Engineer: A tryptophan sits on a strand of the target, molybdopterin synthase catalytic subunit, at the site facing our nanobody.
Target sequence: MIDNWLREIKENPQSKSAGMILIHNGIVRETSKDGKPVKGMKLSYDAKKLNEIIHDIKTKQGIVDVRVWINEGELKVGDDIMIVLVAGRLRTDVFPALQELVGKIKNEVVNEEEIF
Starting nanobody: QVQLQESGGGLVAAGGSLRLSCAASGNGFSEYDLGWYRQAPGKERELVASIDPDDDTKYADSVKGRFTISRDNAKNTVYLAMASLKPEDTAVYYCAAIRVIVYKGPGSIYIVDAYWGQGTQVTVSS
How does the nanobody meet it?

Analyst: Every structure and outcome here is a prediction, with no affinity measurement behind it. Numbering is sequential along each chain, not an antibody scheme. The nanobody's CDR3 runs along the target strand bearing that tryptophan, Trp69, and makes backbone hydrogen bonds with it. Side chains from CDR3, CDR1 and the framework cover the neighbouring target helix, from Leu50 to Thr59.

Engineer: The first step is V112I, in CDR3. How does it fare?

Analyst: Predicted affinity is far lower. The binder's Val112 rests against target Ile54 and Lys58 while its backbone bonds to Val66. With isoleucine, no reliable binding arrangement emerges. The space between helix and strand may be too tight for an extra carbon.

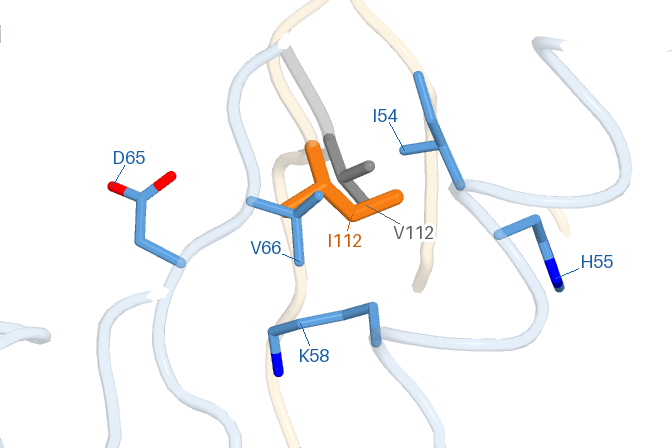
V112I beside target Ile54, Lys58 and Val66, with the old side chain gray, the new one orange and the target's residues blue. Dashes in these pictures mark polar contacts in a single prediction; the text counts only contacts that most of the models share.

Engineer: What about D33L, in CDR1?

Analyst: It ranks lower. The binder's Asp33 touches target His55 and hydrogen-bonds to it, whereas the leucine variant has no trustworthy placement. A bulkier, wholly nonpolar group may be a poor neighbour for that histidine.

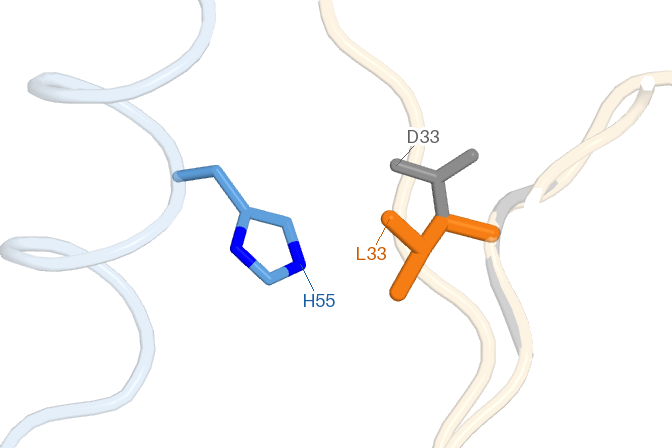
D33L next to target His55.

Engineer: And Y110F, in CDR3?

Analyst: The modelled interface improves, and this becomes the working design. The binder's Tyr110 lies among target Tyr45, Leu50, Asn51 and Ile54, hydrogen-bonding to Tyr45. Phenylalanine gives up that bond, keeps those neighbours and the backbone bond to Val68, and adds Ala47 and Ile70. The binder's Ser108 now bonds to Tyr45 instead. This largely hydrophobic pocket seems content with a plain ring.

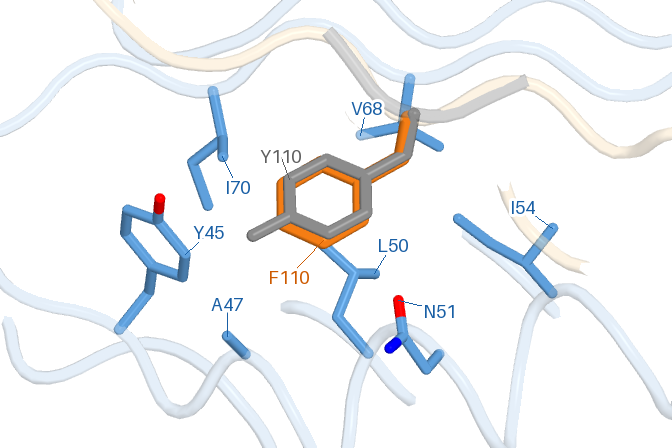
Y110F among target Tyr45, Ala47, Leu50, Ile54 and Ile70.

Engineer: Next comes I98V+I111R, both in CDR3.

Analyst: Predicted affinity is higher, so both are carried forward. The binder's Val98 touches target His55, as isoleucine does. Arg111 keeps the old contact with target Arg67 and forms a salt bridge with Glu8, which may offset having like charges so close. Elsewhere, binder Gln39 gains a hydrogen bond to target Gln61, while Val112 loses its backbone bond to Val66. The salt bridge is an appealing explanation, but neither mutation is tested alone.

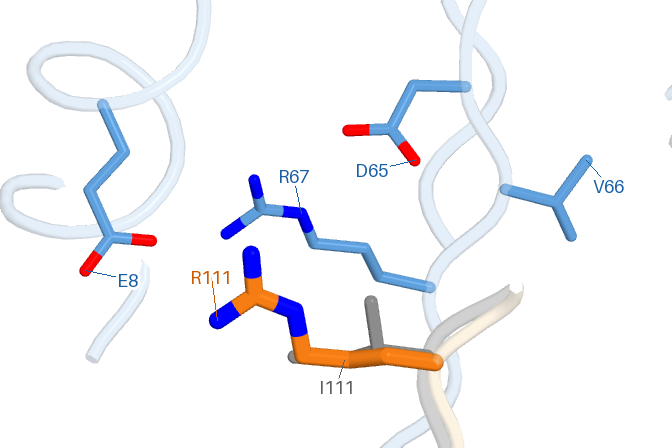
I111R near target Glu8 and Arg67.

Engineer: What if F110Y puts the hydroxyl back?

Analyst: It ranks about the same, and the working design keeps phenylalanine. Tyrosine regains its hydrogen bond to target Tyr45 but loses touch with Ala47, Asn51 and Ile70. The binder's Ser108 also gives up its bonds to Tyr45 and the Ile70 backbone. The trade looks even, so phenylalanine's earlier advantage may depend on the surrounding sequence.

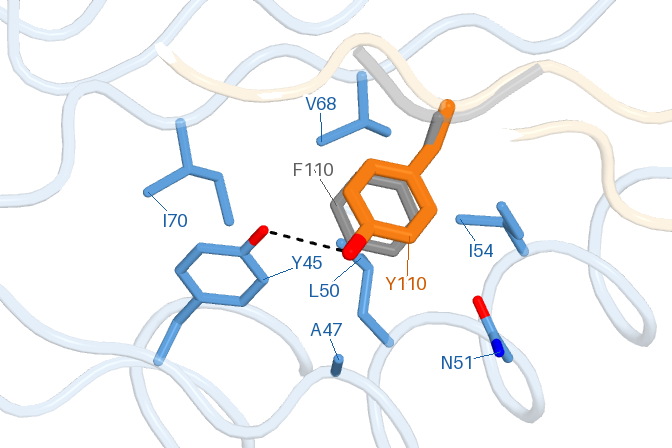
F110Y with target Tyr45, Ala47, Asn51 and Ile70.

Engineer: How does S108L do, in the same loop?

Analyst: The modelled interface deteriorates sharply. The binder's Ser108 bonds to target Tyr45 through its side chain and to Ile70 through its backbone, and with leucine the complex cannot be placed with confidence. Leucine has no hydroxyl to offer, and its bulk probably crowds a spot where the backbones approach closely.

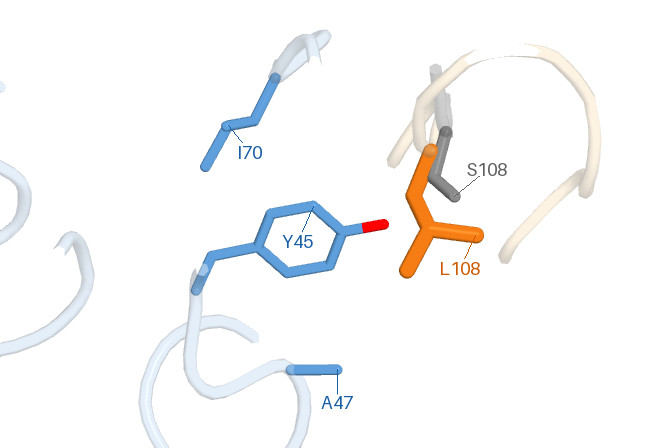
S108L beside target Tyr45, Ala47 and Ile70.

Engineer: And G107K, one position earlier?

Analyst: That ranks far lower. The binder's Gly107 only grazes target Trp69, Ile70 and Asn71. Lysine leans on Trp69 and Asn71 and hydrogen-bonds to the latter, but its neighbours pay: Pro106 loses its backbone bond to Trp69, and Ser108 its bonds to Tyr45 and Ile70. Glycine likely permits a loop shape that matters more than the added contacts.

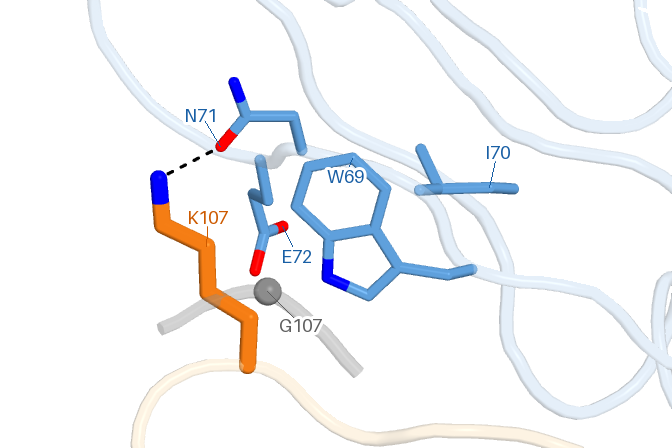
G107K near target Trp69, Ile70 and Asn71.

Engineer: What does F110V do?

Analyst: Predicted affinity is much lower. Valine keeps the backbone bond to target Val68 and still touches Leu50 and Ile54, but falls short of Tyr45, Ala47, Asn51 and Ile70, all within phenylalanine's reach. It is hydrophobic, yet apparently too small to fill the pocket.

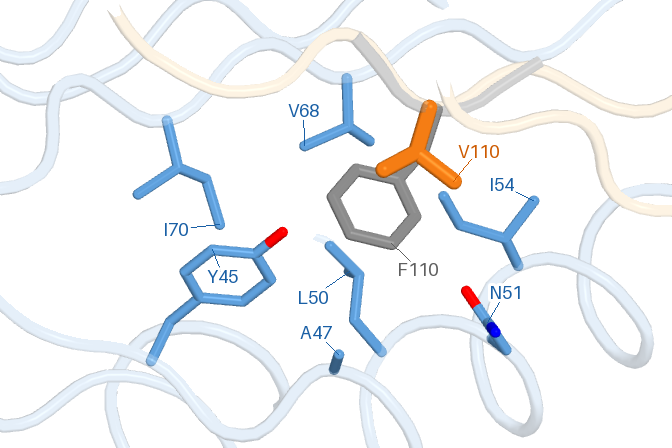
F110V among target Tyr45, Leu50, Ile54 and Val68.

Engineer: Take A114H, toward the end of CDR3.

Analyst: The modelled interface deteriorates. Like alanine, histidine touches target Lys58, and it adds a hydrogen bond to it. However, the binder's framework contacts rearrange. Tyr37 and Arg45 let go of target Thr59 and Gln39 of Gln61, while Glu44 picks up Gln61 and a salt bridge with Arg89. The larger side chain may nudge the framework into a less favorable position.

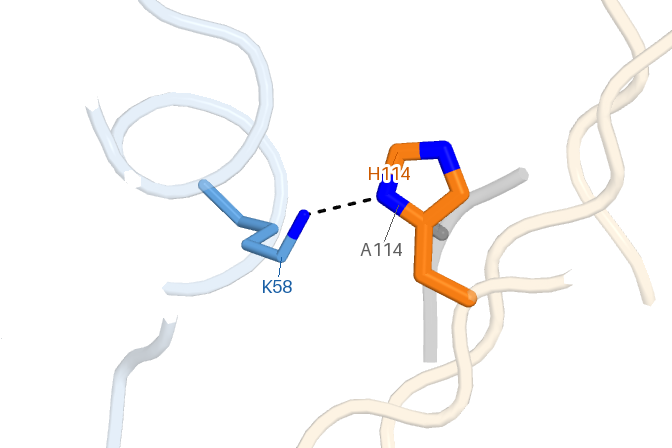
A114H next to target Lys58.

Engineer: And F110M?

Analyst: It ranks far lower. Where the binder's phenylalanine spans the pocket from target Tyr45 to Ile54, methionine yields no dependable model of the complex. A flexible chain presumably cannot stand in for a flat, rigid ring here.

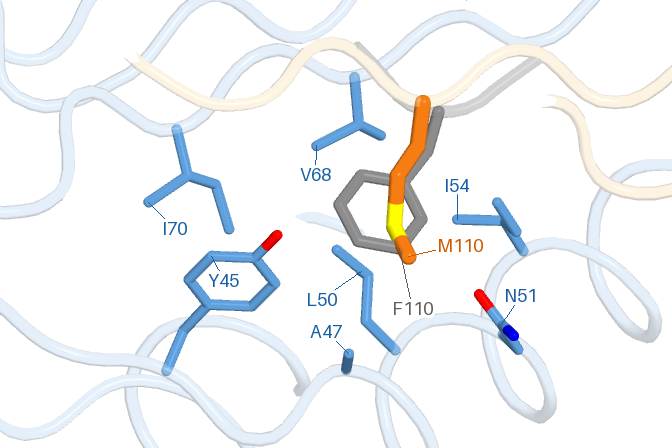
F110M with target Tyr45, Leu50, Ile54 and Ile70.

Engineer: What happens with S108T?

Analyst: Predicted affinity is essentially unchanged, and serine stays. Threonine preserves both the hydrogen bond to target Tyr45 and the backbone bond to Ile70. Set against leucine, this suggests that the position suits a small side chain with a hydroxyl.

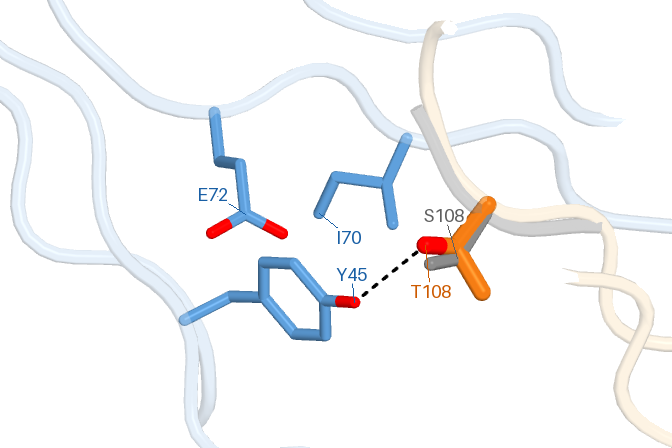
S108T beside target Tyr45 and Ile70.

Engineer: How about its CDR3 neighbour, with I109T?

Analyst: This ranks higher and joins the working design. The binder's Ile109 sits against target Met1, Trp5 and Trp69, while threonine merely brushes those and Val68. The contacts do not explain the gain. A smaller, more polar residue may ease crowding, but that is conjecture.

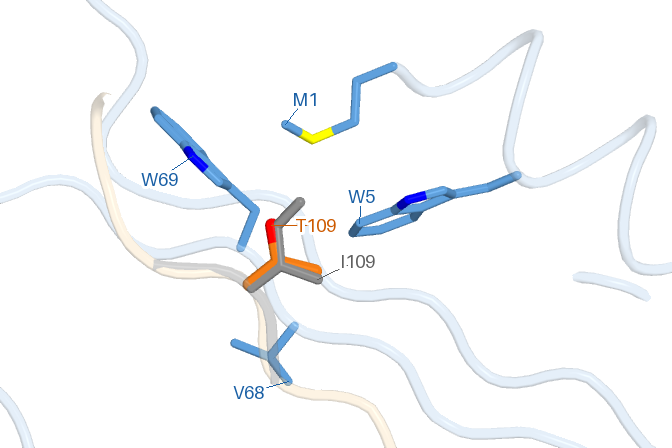
I109T near target Met1, Trp5, Val68 and Trp69.

Engineer: With that threonine in place, how does F110Y compare?

Analyst: The modelled interface is about as good as before, so phenylalanine remains. Tyrosine hydrogen-bonds to target Tyr45, keeps Leu50, Ile54 and Ile70, and adds side-chain contact with Val68, while dropping Ala47 and Asn51. Either aromatic ring appears to serve in this background.

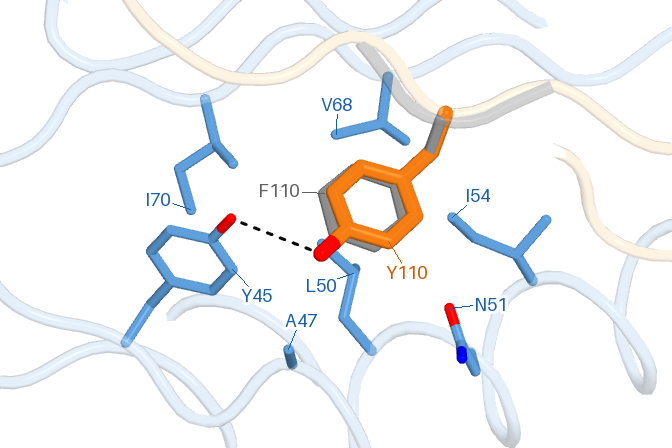
F110Y with target Tyr45, Leu50, Ile54, Val68 and Ile70.

Engineer: What about D55G, in the binder's CDR2?

Analyst: The ranking hardly moves, and the mutation is not kept. Neither aspartate nor glycine has a lasting contact with the target, which probably explains the indifference. Elsewhere, binder Arg45 gains a backbone bond to target Gln61 and Val100 meets Ile54, with no evident benefit.

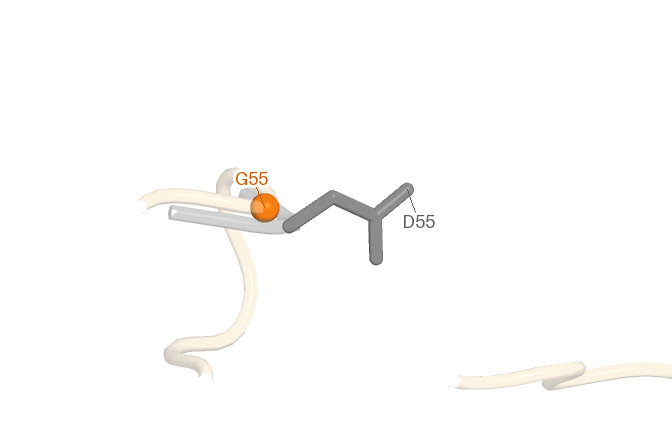
D55G, with no target residue close enough to be drawn.

Engineer: And P106E+G107A, in CDR3?

Analyst: Predicted affinity is far lower. In the working design, Pro106 makes a backbone bond to target Trp69, and Gly107 skims the same stretch. With both replaced, no convincing bound arrangement is found. Proline restricts the backbone and glycine allows unusual angles, so the loop may lose its shape, though the blame cannot be assigned to either mutation.

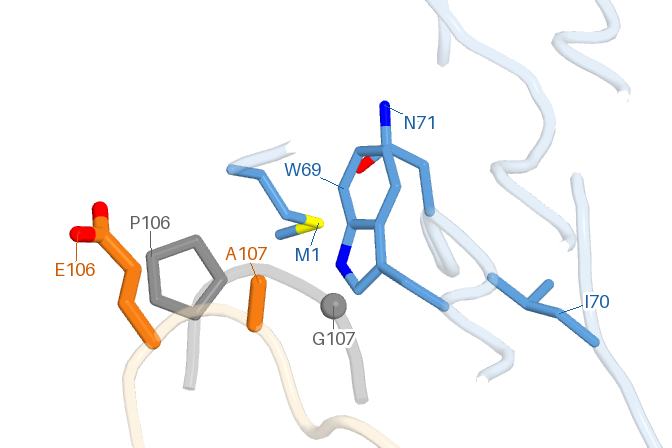
P106E+G107A near target Met1, Trp69, Ile70 and Asn71.

Engineer: What does D33T do, back in CDR1?

Analyst: The modelled interface improves, and the working design takes it. By this point the binder's Asp33 touches target His55 without its original hydrogen bond. Threonine keeps the contact, and binder Val100 gains one with target Ile54. Given the leucine result, a compact polar residue seems to suit this spot, with no need for a charge.

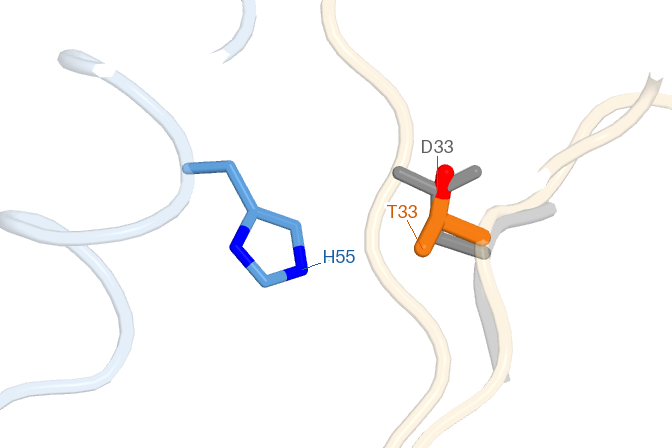
D33T next to target His55.

Engineer: Which design is best overall?

Analyst: The one carrying D33T+I98V+I109T+Y110F+I111R. It ranks far higher than the start, and its interface is predicted with confidence.
Final nanobody: QVQLQESGGGLVAAGGSLRLSCAASGNGFSEYTLGWYRQAPGKERELVASIDPDDDTKYADSVKGRFTISRDNAKNTVYLAMASLKPEDTAVYYCAAVRVIVYKGPGSTFRVDAYWGQGTQVTVSS

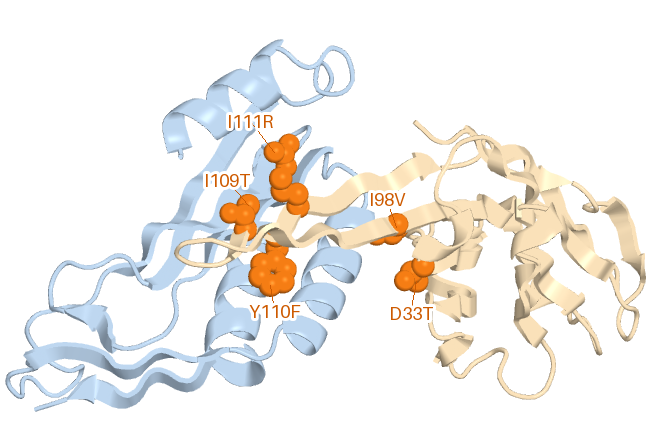
The whole final complex, with the target pale blue, the binder pale orange and the side chains that differ from the start as orange spheres.

Engineer: So what does this target want from a binder?

Analyst: The predictions favor a CDR3 that follows the target strand, with backbone bonds from binder positions 106, 108 and 110 to Trp69, Ile70 and Val68. Position 110 needs an aromatic ring for the pocket lined by target Tyr45, Leu50 and Ile54. Position 108 takes serine or threonine to bond with Tyr45, and Pro106 and Gly107 are best left alone. Threonine is preferred to isoleucine at 109. Arginine at 111 reaches target Glu8, although its benefit is seen only together with Val98.

Along the target helix, the predictions favor compact binder side chains: Thr33 and Val98 at His55, Val112 at Ile54 and Lys58, and Ala114 at Lys58. These accompany framework contacts with target Thr59 and Gln61. They argue against leucine at 33 or 108, extra bulk at 107, 112 or 114, non-aromatic residues at 110, and any new hydrogen bond that comes at the cost of the loop's backbone pairing.